Changing a minibinder on a stress-response A/B barrel protein

The surface this binder covers is built mainly from helices on the target, with strand and loop residues along its edge. It mixes greasy patches with charged side chains, so a binder has to satisfy both. The target is a stress-response A/B barrel domain-containing protein from Mesangiospermae, the main group of flowering plants, and the sequence shown may be one domain of it. The binder is a minibinder of 69 residues.

Target sequence: MEEAKGVVKHIFVAKFKDGTTPNQIDHLIREMANLVNLIEPLKSFHWGKDVSAENKNQGFTHVLESTFESMEGVAEYIAHPAHVEYAKALLPHVEKYMVIDYKPTTLNFGLEG
Starting binder sequence: QNSDEDLDEFFDAISFLYNNPDKFSEDEIYSILRSLLERLGPDFDPAIFDADSLVRAILLRRERRRAAQ

This is the structural model for those sequences.
Amino acid sequence: MEEAKGVVKHIFVAKFKDGTTPNQIDHLIREMANLVNLIEPLKSFHWGKDVSAENKNQGFTHVLESTFESMEGVAEYIAHPAHVEYAKALLPHVEKYMVIDYKPTTLNFGLEG
Amino acid sequence: QNSDEDLDEFFDAISFLYNNPDKFSEDEIYSILRSLLERLGPDFDPAIFDADSLVRAILLRRERRRAAQ
Repeated sequence: MEEAKGVVKHIFVAKFKDGTTPNQIDHLIREMANLVNLIEPLKSFHWGKDVSAENKNQGFTHVLESTFESMEGVAEYIAHPAHVEYAKALLPHVEKYMVIDYKPTTLNFGLEG
Repeated sequence: QNSDEDLDEFFDAISFLYNNPDKFSEDEIYSILRSLLERLGPDFDPAIFDADSLVRAILLRRERRRAAQ
């Protein structure tokens, strides 16, 4: 069991409102990516559109993945003015979302024998 | 009920407190944020903007600014 590289993943899973265009979504994602340049605790950002084949995505279509070194970093990011302005632009286009913060864990007992 | 004006005011308050972390006491910061969240209504999901998380963020900002001076 192994944990403590000081990594926290902040996962934002969303469905955009029906009237939101692909160009609007692209713009919002580009604005999120730019926050990496503006907000020191935000270490990286990746995103993707759902490609699951099992029809179990609960209607969610997009994943925005942010990486931090601590929950303190997440808190600073949340209240940072650049993130607040981003949230003001993003949330009116979001129909529903879910947030999970987690620390990646690797199980390797028995494999190194 | 939640309106665009109430939501804007809530977000503007977060930015103001972040930029002015010494202006209010911890209890005042909590009261301000809770009051604004209550105006958004019981059905509003604050998600990452809950009062406890925001107070912690503002106090951390306060400590970082004091250490830099």

The target's greasy contacts include A75, I78, A79, P81, V84, A87 and L91. Among them sit the acidic E72 and E76 and the basic K88, while Y97 and V99 lie on strands. The starting binder meets this surface with its first helix (F11, I14, S15, Y18), a loop (D45 to F49) and its third helix (L54 to R64).

Structures and effects alike are computed, by comparing modelled interfaces, and nothing here has been measured. Each mutant is compared with the current lead, which is at first the starting design.

The first change is I14L. Binder I14, on the first helix, sits against target A79 and V84. Would I14L be considered an affinity-maturing change?

Prediction: No, it likely erodes affinity, by a plain margin, and the current lead stays. The model gives no dependable placement for L14, so contacts cannot explain the loss. Leucine is as greasy as isoleucine but branches differently, so shape may be what matters.

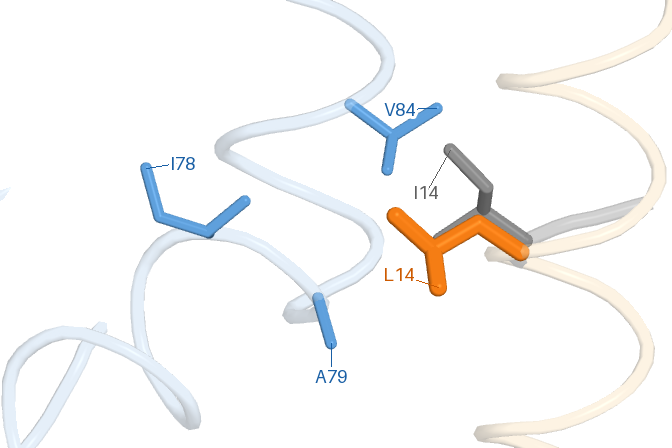
Close-up of I14L with target residues I78, A79 and V84; the old side chain is gray, the new one orange and the target's residues blue. The close-ups each come from a single predicted structure, whose polar contacts are dashed; the text follows the consensus of the predictions, so the two can differ.

The next mutant carries F49S+A57R. Binder F49, in the loop, lies against target I78, H83 and A87; binder A57, on the third helix, touches target A75. Predict the direction in which F49S+A57R shifts affinity for the target.

Prediction: Downward; affinity likely drops a long way, and the current lead stays. Neither new side chain has a reliable modelled position. Serine gives up a large greasy ring and arginine puts bulk where alanine was small, but the pair cannot show which change does the harm.

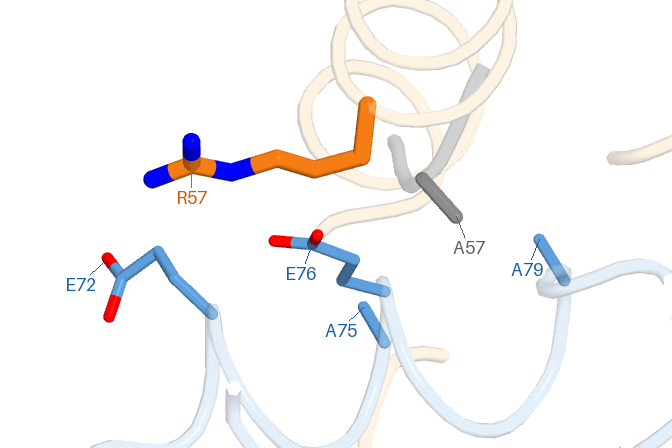
Close-up of A57R with target residues E72, A75, E76 and A79.

Now the loop changes at A47G. Binder A47 rests on target Y97. If A47G were made, would binding to the target suffer?

Prediction: No, binding would likely improve, by a plain margin, and this mutant becomes the current lead. G47 only grazes Y97, so the gain does not come from its own contacts. Elsewhere, binder R64 now forms a salt bridge with target E40 and lies against E76. How a loop change would bring that about is not clear from the contacts.

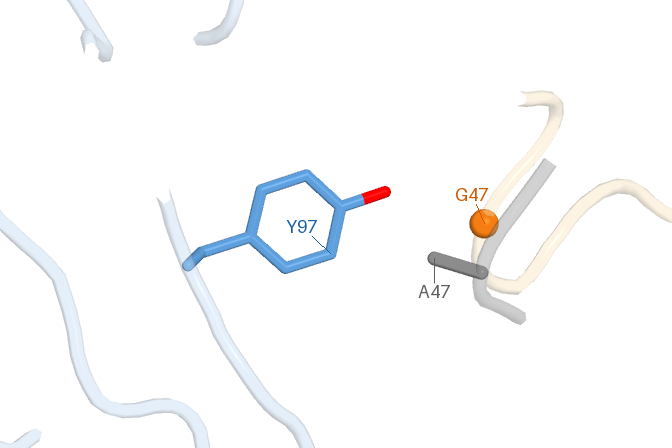
Close-up of A47G with target residue Y97.

Attention moves to Y18D on the first helix. Binder Y18 hydrogen-bonds to target E76 and also lies against E76, A79, H80 and P81. Would Y18D be considered an affinity-maturing change?

Prediction: No, it likely erodes affinity severely, and the current lead stays. D18 keeps only slight contact with A79 and P81, and binder S15 loses P81. Binder F11 gains A87 and R61 gains E76 and A79, yet these do not make up the deficit. A short acidic side chain probably cannot replace the tyrosine ring, least of all near acidic E76.

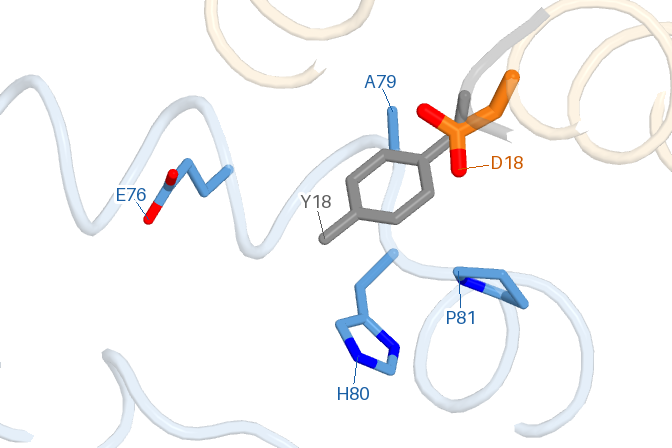
Close-up of Y18D with target residues E76, A79, H80 and P81.

In the loop, the change is I48L. In the current lead, binder I48 touches target I78. Predict the direction in which I48L shifts affinity for the target.

Prediction: Neither direction; affinity is likely unchanged, and the current lead stays. L48 meets target H10, I78 and V99, a wider set of contacts with no predicted benefit. Both side chains are greasy and similar in size, which may be why the swap is tolerated.

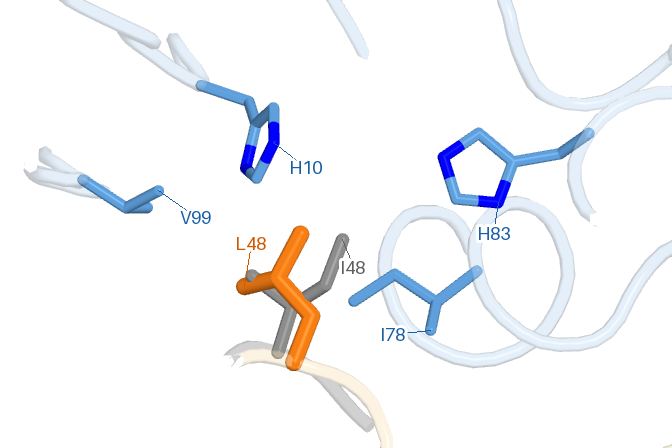
Close-up of I48L with target residues H10, I78, H83 and V99.

Two changes come together in F49L+L60A. Binder F49 lies against target I78, H83 and A87, and binder L60, on the third helix, touches target E72. If F49L+L60A were made, would binding to the target suffer?

Prediction: Yes, binding would likely suffer badly, and the current lead stays. The model places neither new side chain with confidence. Both changes shrink a greasy side chain, which may leave contacts unfilled, but their shares of the loss cannot be separated here.

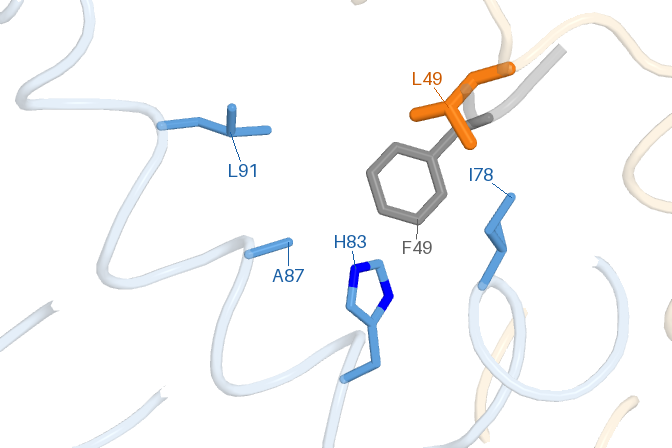
Close-up of F49L, laid onto the earlier design's pose, with target residues I78, H83, A87 and L91.

The next change is F11D. Binder F11, on the first helix, sits against target V84 and K88. Would F11D be considered an affinity-maturing change?

Prediction: No, it likely erodes affinity by a large margin, and the current lead stays. D11 has no trustworthy modelled position. An acid could in principle attract basic K88, but it cannot replace the greasy ring beside V84, which is the likelier reason for the loss.

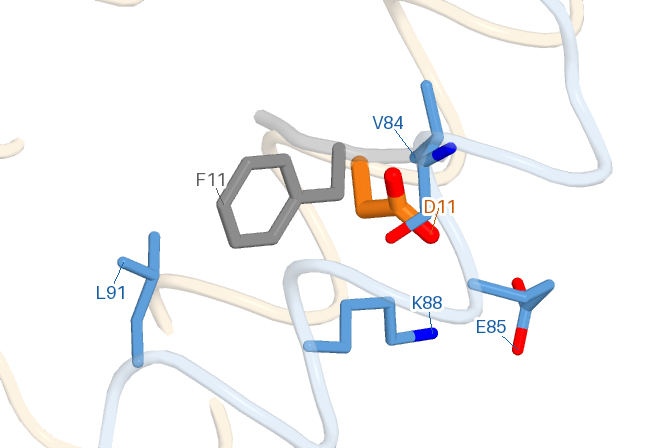
Close-up of F11D, laid onto the earlier design's pose, with target residues V84, E85, K88 and L91.

Position 18 returns with Y18L. Binder Y18 still hydrogen-bonds to target E76 and touches A79, H80 and P81. Predict the direction in which Y18L shifts affinity for the target.

Prediction: Downward; affinity likely drops sharply, and the current lead stays. L18 is not placed reliably. Leucine is greasy but has neither an aromatic ring nor a hydroxyl, so greasiness alone seems not to be enough here.

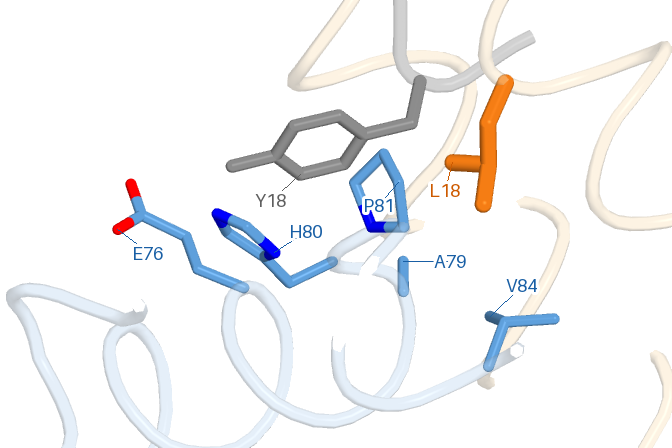
Close-up of Y18L with target residues E76, A79, H80, P81 and V84.

On the third helix, the change is A57G. Binder A57 touches target A75. If A57G were made, would binding to the target suffer?

Prediction: No, binding would likely improve by a large margin, and this mutant becomes the current lead. G57 itself only brushes A75, E76 and A79. Its neighbours gain instead: binder L54 meets A79, R56 meets A75 and L60 meets E76. Removing even a methyl group may let the helix sit closer. The Y18 hydrogen bond to E76 is lost, without cancelling the gain.

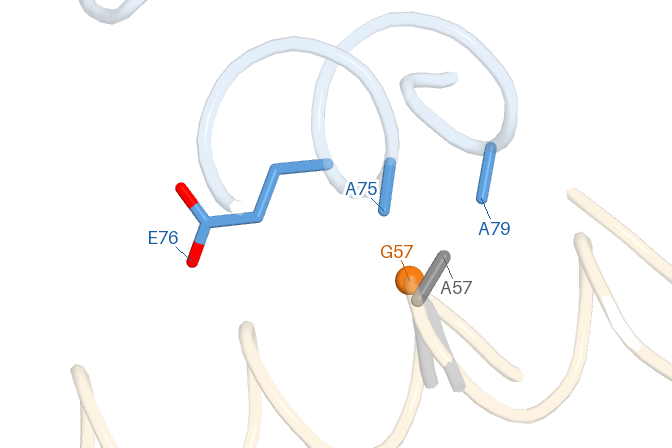
Close-up of A57G with target residues A75, E76 and A79.

N19L changes a residue near the edge of the contact. Binder N19, on the first helix, makes only slight contact with target P81. Would N19L be considered an affinity-maturing change?

Prediction: No, affinity likely stays flat, and the current lead stays. L19 does rest more fully on P81, as a greasy side chain can, but one added contact of this kind seems to count for little.

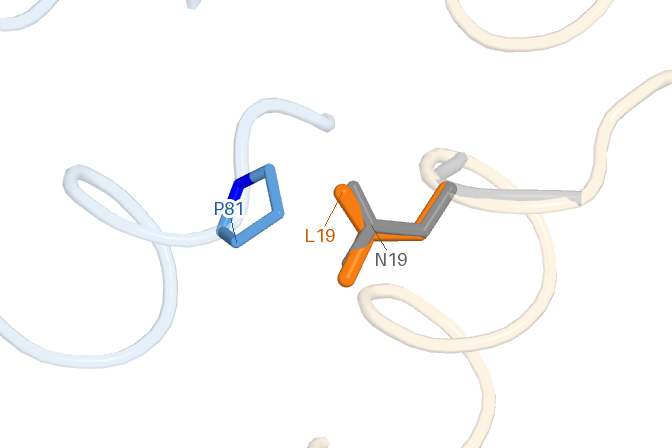
Close-up of N19L with target residue P81.

The next pair is I14S+L60M. Binder I14 sits against target A79 and V84, and binder L60 touches target E72 and E76. Predict the direction in which I14S+L60M shifts affinity for the target.

Prediction: Downward; affinity likely drops, by a plain margin, and the current lead stays. S14 only skims A79, and M60 keeps E72 but loses E76. Binder F49 gains V84, while I48 loses I78. Small, polar serine probably fills the greasy spot poorly, though the pair leaves the blame undivided.

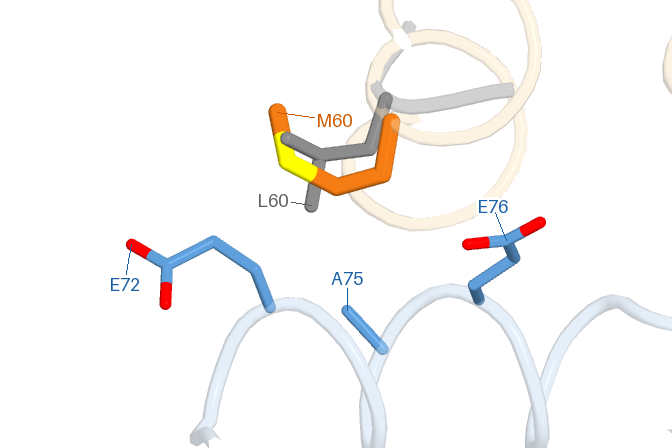
Close-up of L60M with target residues E72, A75 and E76.

Position 60 is changed alone in L60H. Binder L60 touches target E72 and E76. If L60H were made, would binding to the target suffer?

Prediction: No, binding would likely improve, by a plain margin, and this mutant becomes the current lead. H60 keeps E72 and hydrogen-bonds to E76. Binder Y18 regains its own hydrogen bond to E76, and R61 now touches that residue too. A polar ring probably suits this acidic patch better than leucine does.

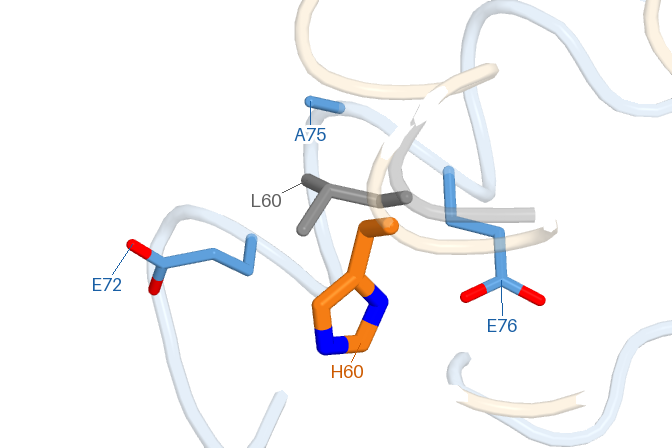
Close-up of L60H with target residues E72, A75 and E76.

Two helices change at once in S15V+S53T. Binder S15 rests on target P81, and binder S53, on the third helix, just reaches target A75. Would S15V+S53T be considered an affinity-maturing change?

Prediction: Yes, it likely matures affinity, by a plain margin, and this mutant becomes the current lead. V15 touches V84 as well as P81, and T53 rests on A75 and I78. Both new side chains add greasy surface, a likely reason for the gain, but the credit cannot be divided.

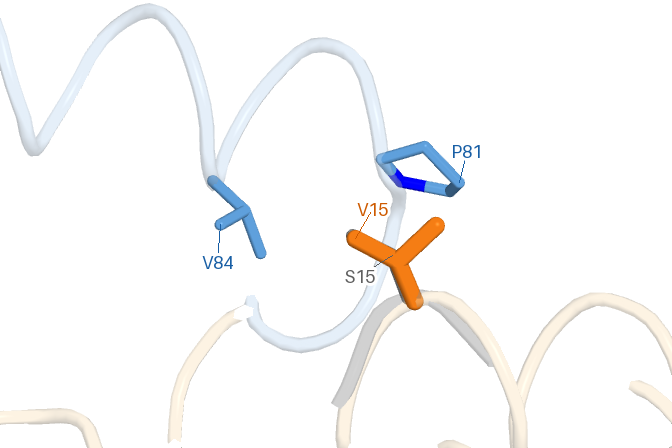
Close-up of S15V with target residues P81 and V84.

H60Y tries another ring at position 60. Binder H60 touches target E72 and hydrogen-bonds to E76. Predict the direction in which H60Y shifts affinity for the target.

Prediction: Neither direction; affinity is likely unchanged, and the current lead stays. Y60 touches E72, G73 and E76 but does not show the hydrogen bond. The larger ring's added contact may offset that loss.

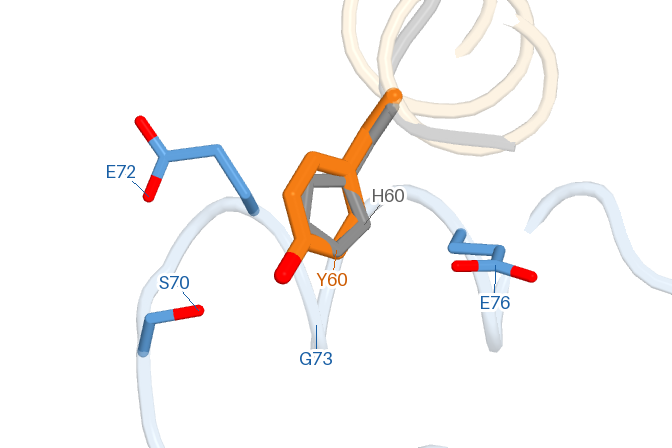
Close-up of H60Y with target residues S70, E72, G73 and E76.

F49L now appears on its own. Binder F49 lies against target I78, H83 and A87. If F49L were made, would binding to the target suffer?

Prediction: Yes, binding would likely suffer badly, and the current lead stays. L49 only grazes I78 and H83 and loses A87. Binder I48 gains H83 and L54 gains I78, but not enough to compensate. Leucine is smaller than phenylalanine and has no ring, so it probably fills this site poorly.

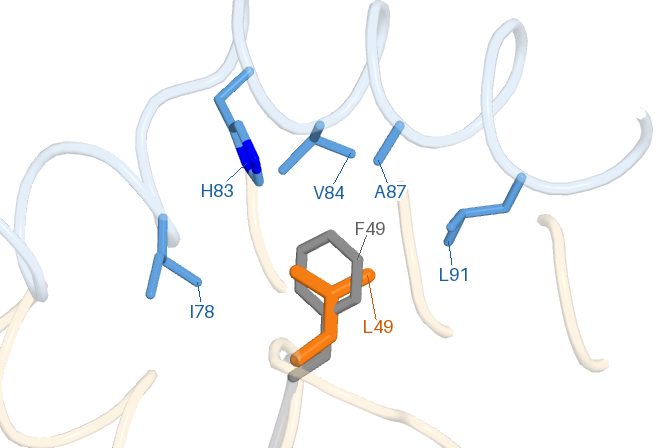
Close-up of F49L with target residues I78, H83, V84, A87 and L91.

At position 11 the change is F11Y. Binder F11 sits against target V84 and K88. Would F11Y be considered an affinity-maturing change?

Prediction: No, affinity likely stays flat, and the current lead stays. Y11 touches the same two residues. The aromatic ring is kept, and the added hydroxyl seems to bring neither help nor harm.

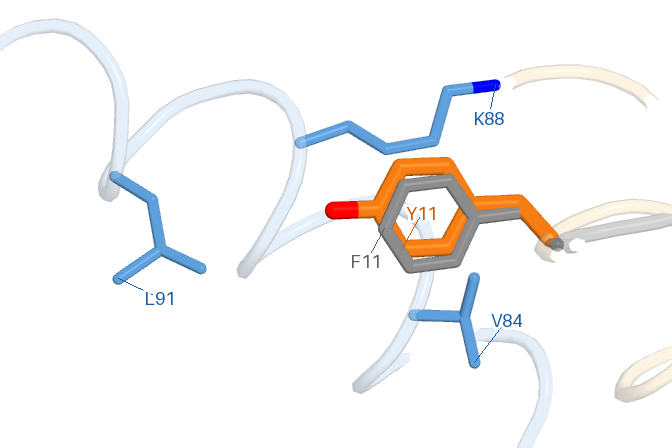
Close-up of F11Y with target residues V84, K88 and L91.

The last change is F49R. Binder F49 again lies against target I78, H83 and A87. Predict the direction in which F49R shifts affinity for the target.

Prediction: Downward; affinity likely drops a long way, and the current lead stays. R49 keeps I78 and forms a salt bridge with target D101, but loses H83 and A87. The whole binder shifts, with D45 now touching L91 and P46 touching Y97. One new charge pair probably cannot repay the loss of the greasy ring.

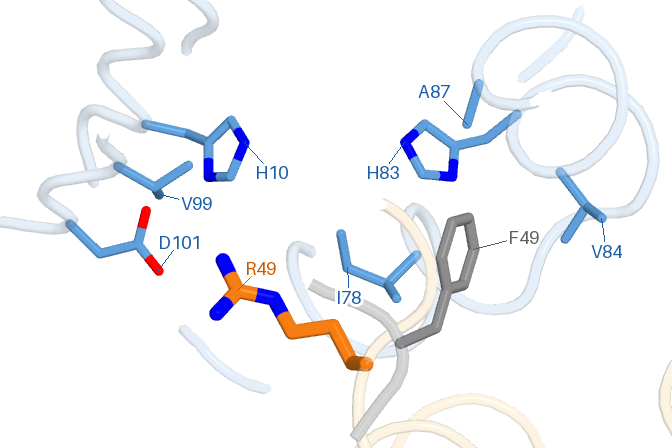
Close-up of F49R with target residues H10, I78, H83, V84, A87, V99 and D101.

The best design overall therefore carries A47G, A57G, L60H, S15V and S53T, and is predicted to bind far better than the starting design.

Final binder sequence: QNSDEDLDEFFDAIVFLYNNPDKFSEDEIYSILRSLLERLGPDFDPGIFDADTLVRGILHRRERRRAAQ

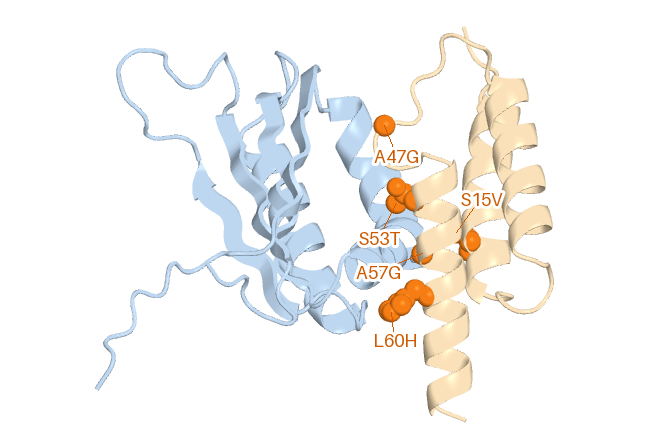
The whole final complex, with the target pale blue, the binder pale orange and the side chains that differ from the start shown as orange spheres.

What does this target want from a binder? The predictions favor an aromatic side chain at binder position 49, against target I78, H83 and A87; leucine and arginine each cost a great deal there. They favor an aromatic at 11, beside V84 and K88, where tyrosine serves as well as phenylalanine and aspartate does not. At 18 they favor tyrosine over both leucine and aspartate. Isoleucine is preferred to leucine at 14, and serine there is doubtful because it was tried only in a pair.

On the third helix, the predictions favor glycine at 57, close to A75; arginine looks risky, though it too was tried only in a pair. Position 60 faces E72 and E76 and suits histidine or tyrosine better than leucine. Valine at 15 and threonine at 53 help as a pair. Glycine is favored over alanine at 47, for reasons the contacts leave open, while 19 and 48 tolerate the swaps tried. Above all, avoid trading the large rings at 11, 18 and 49 for small, acidic or merely greasy side chains.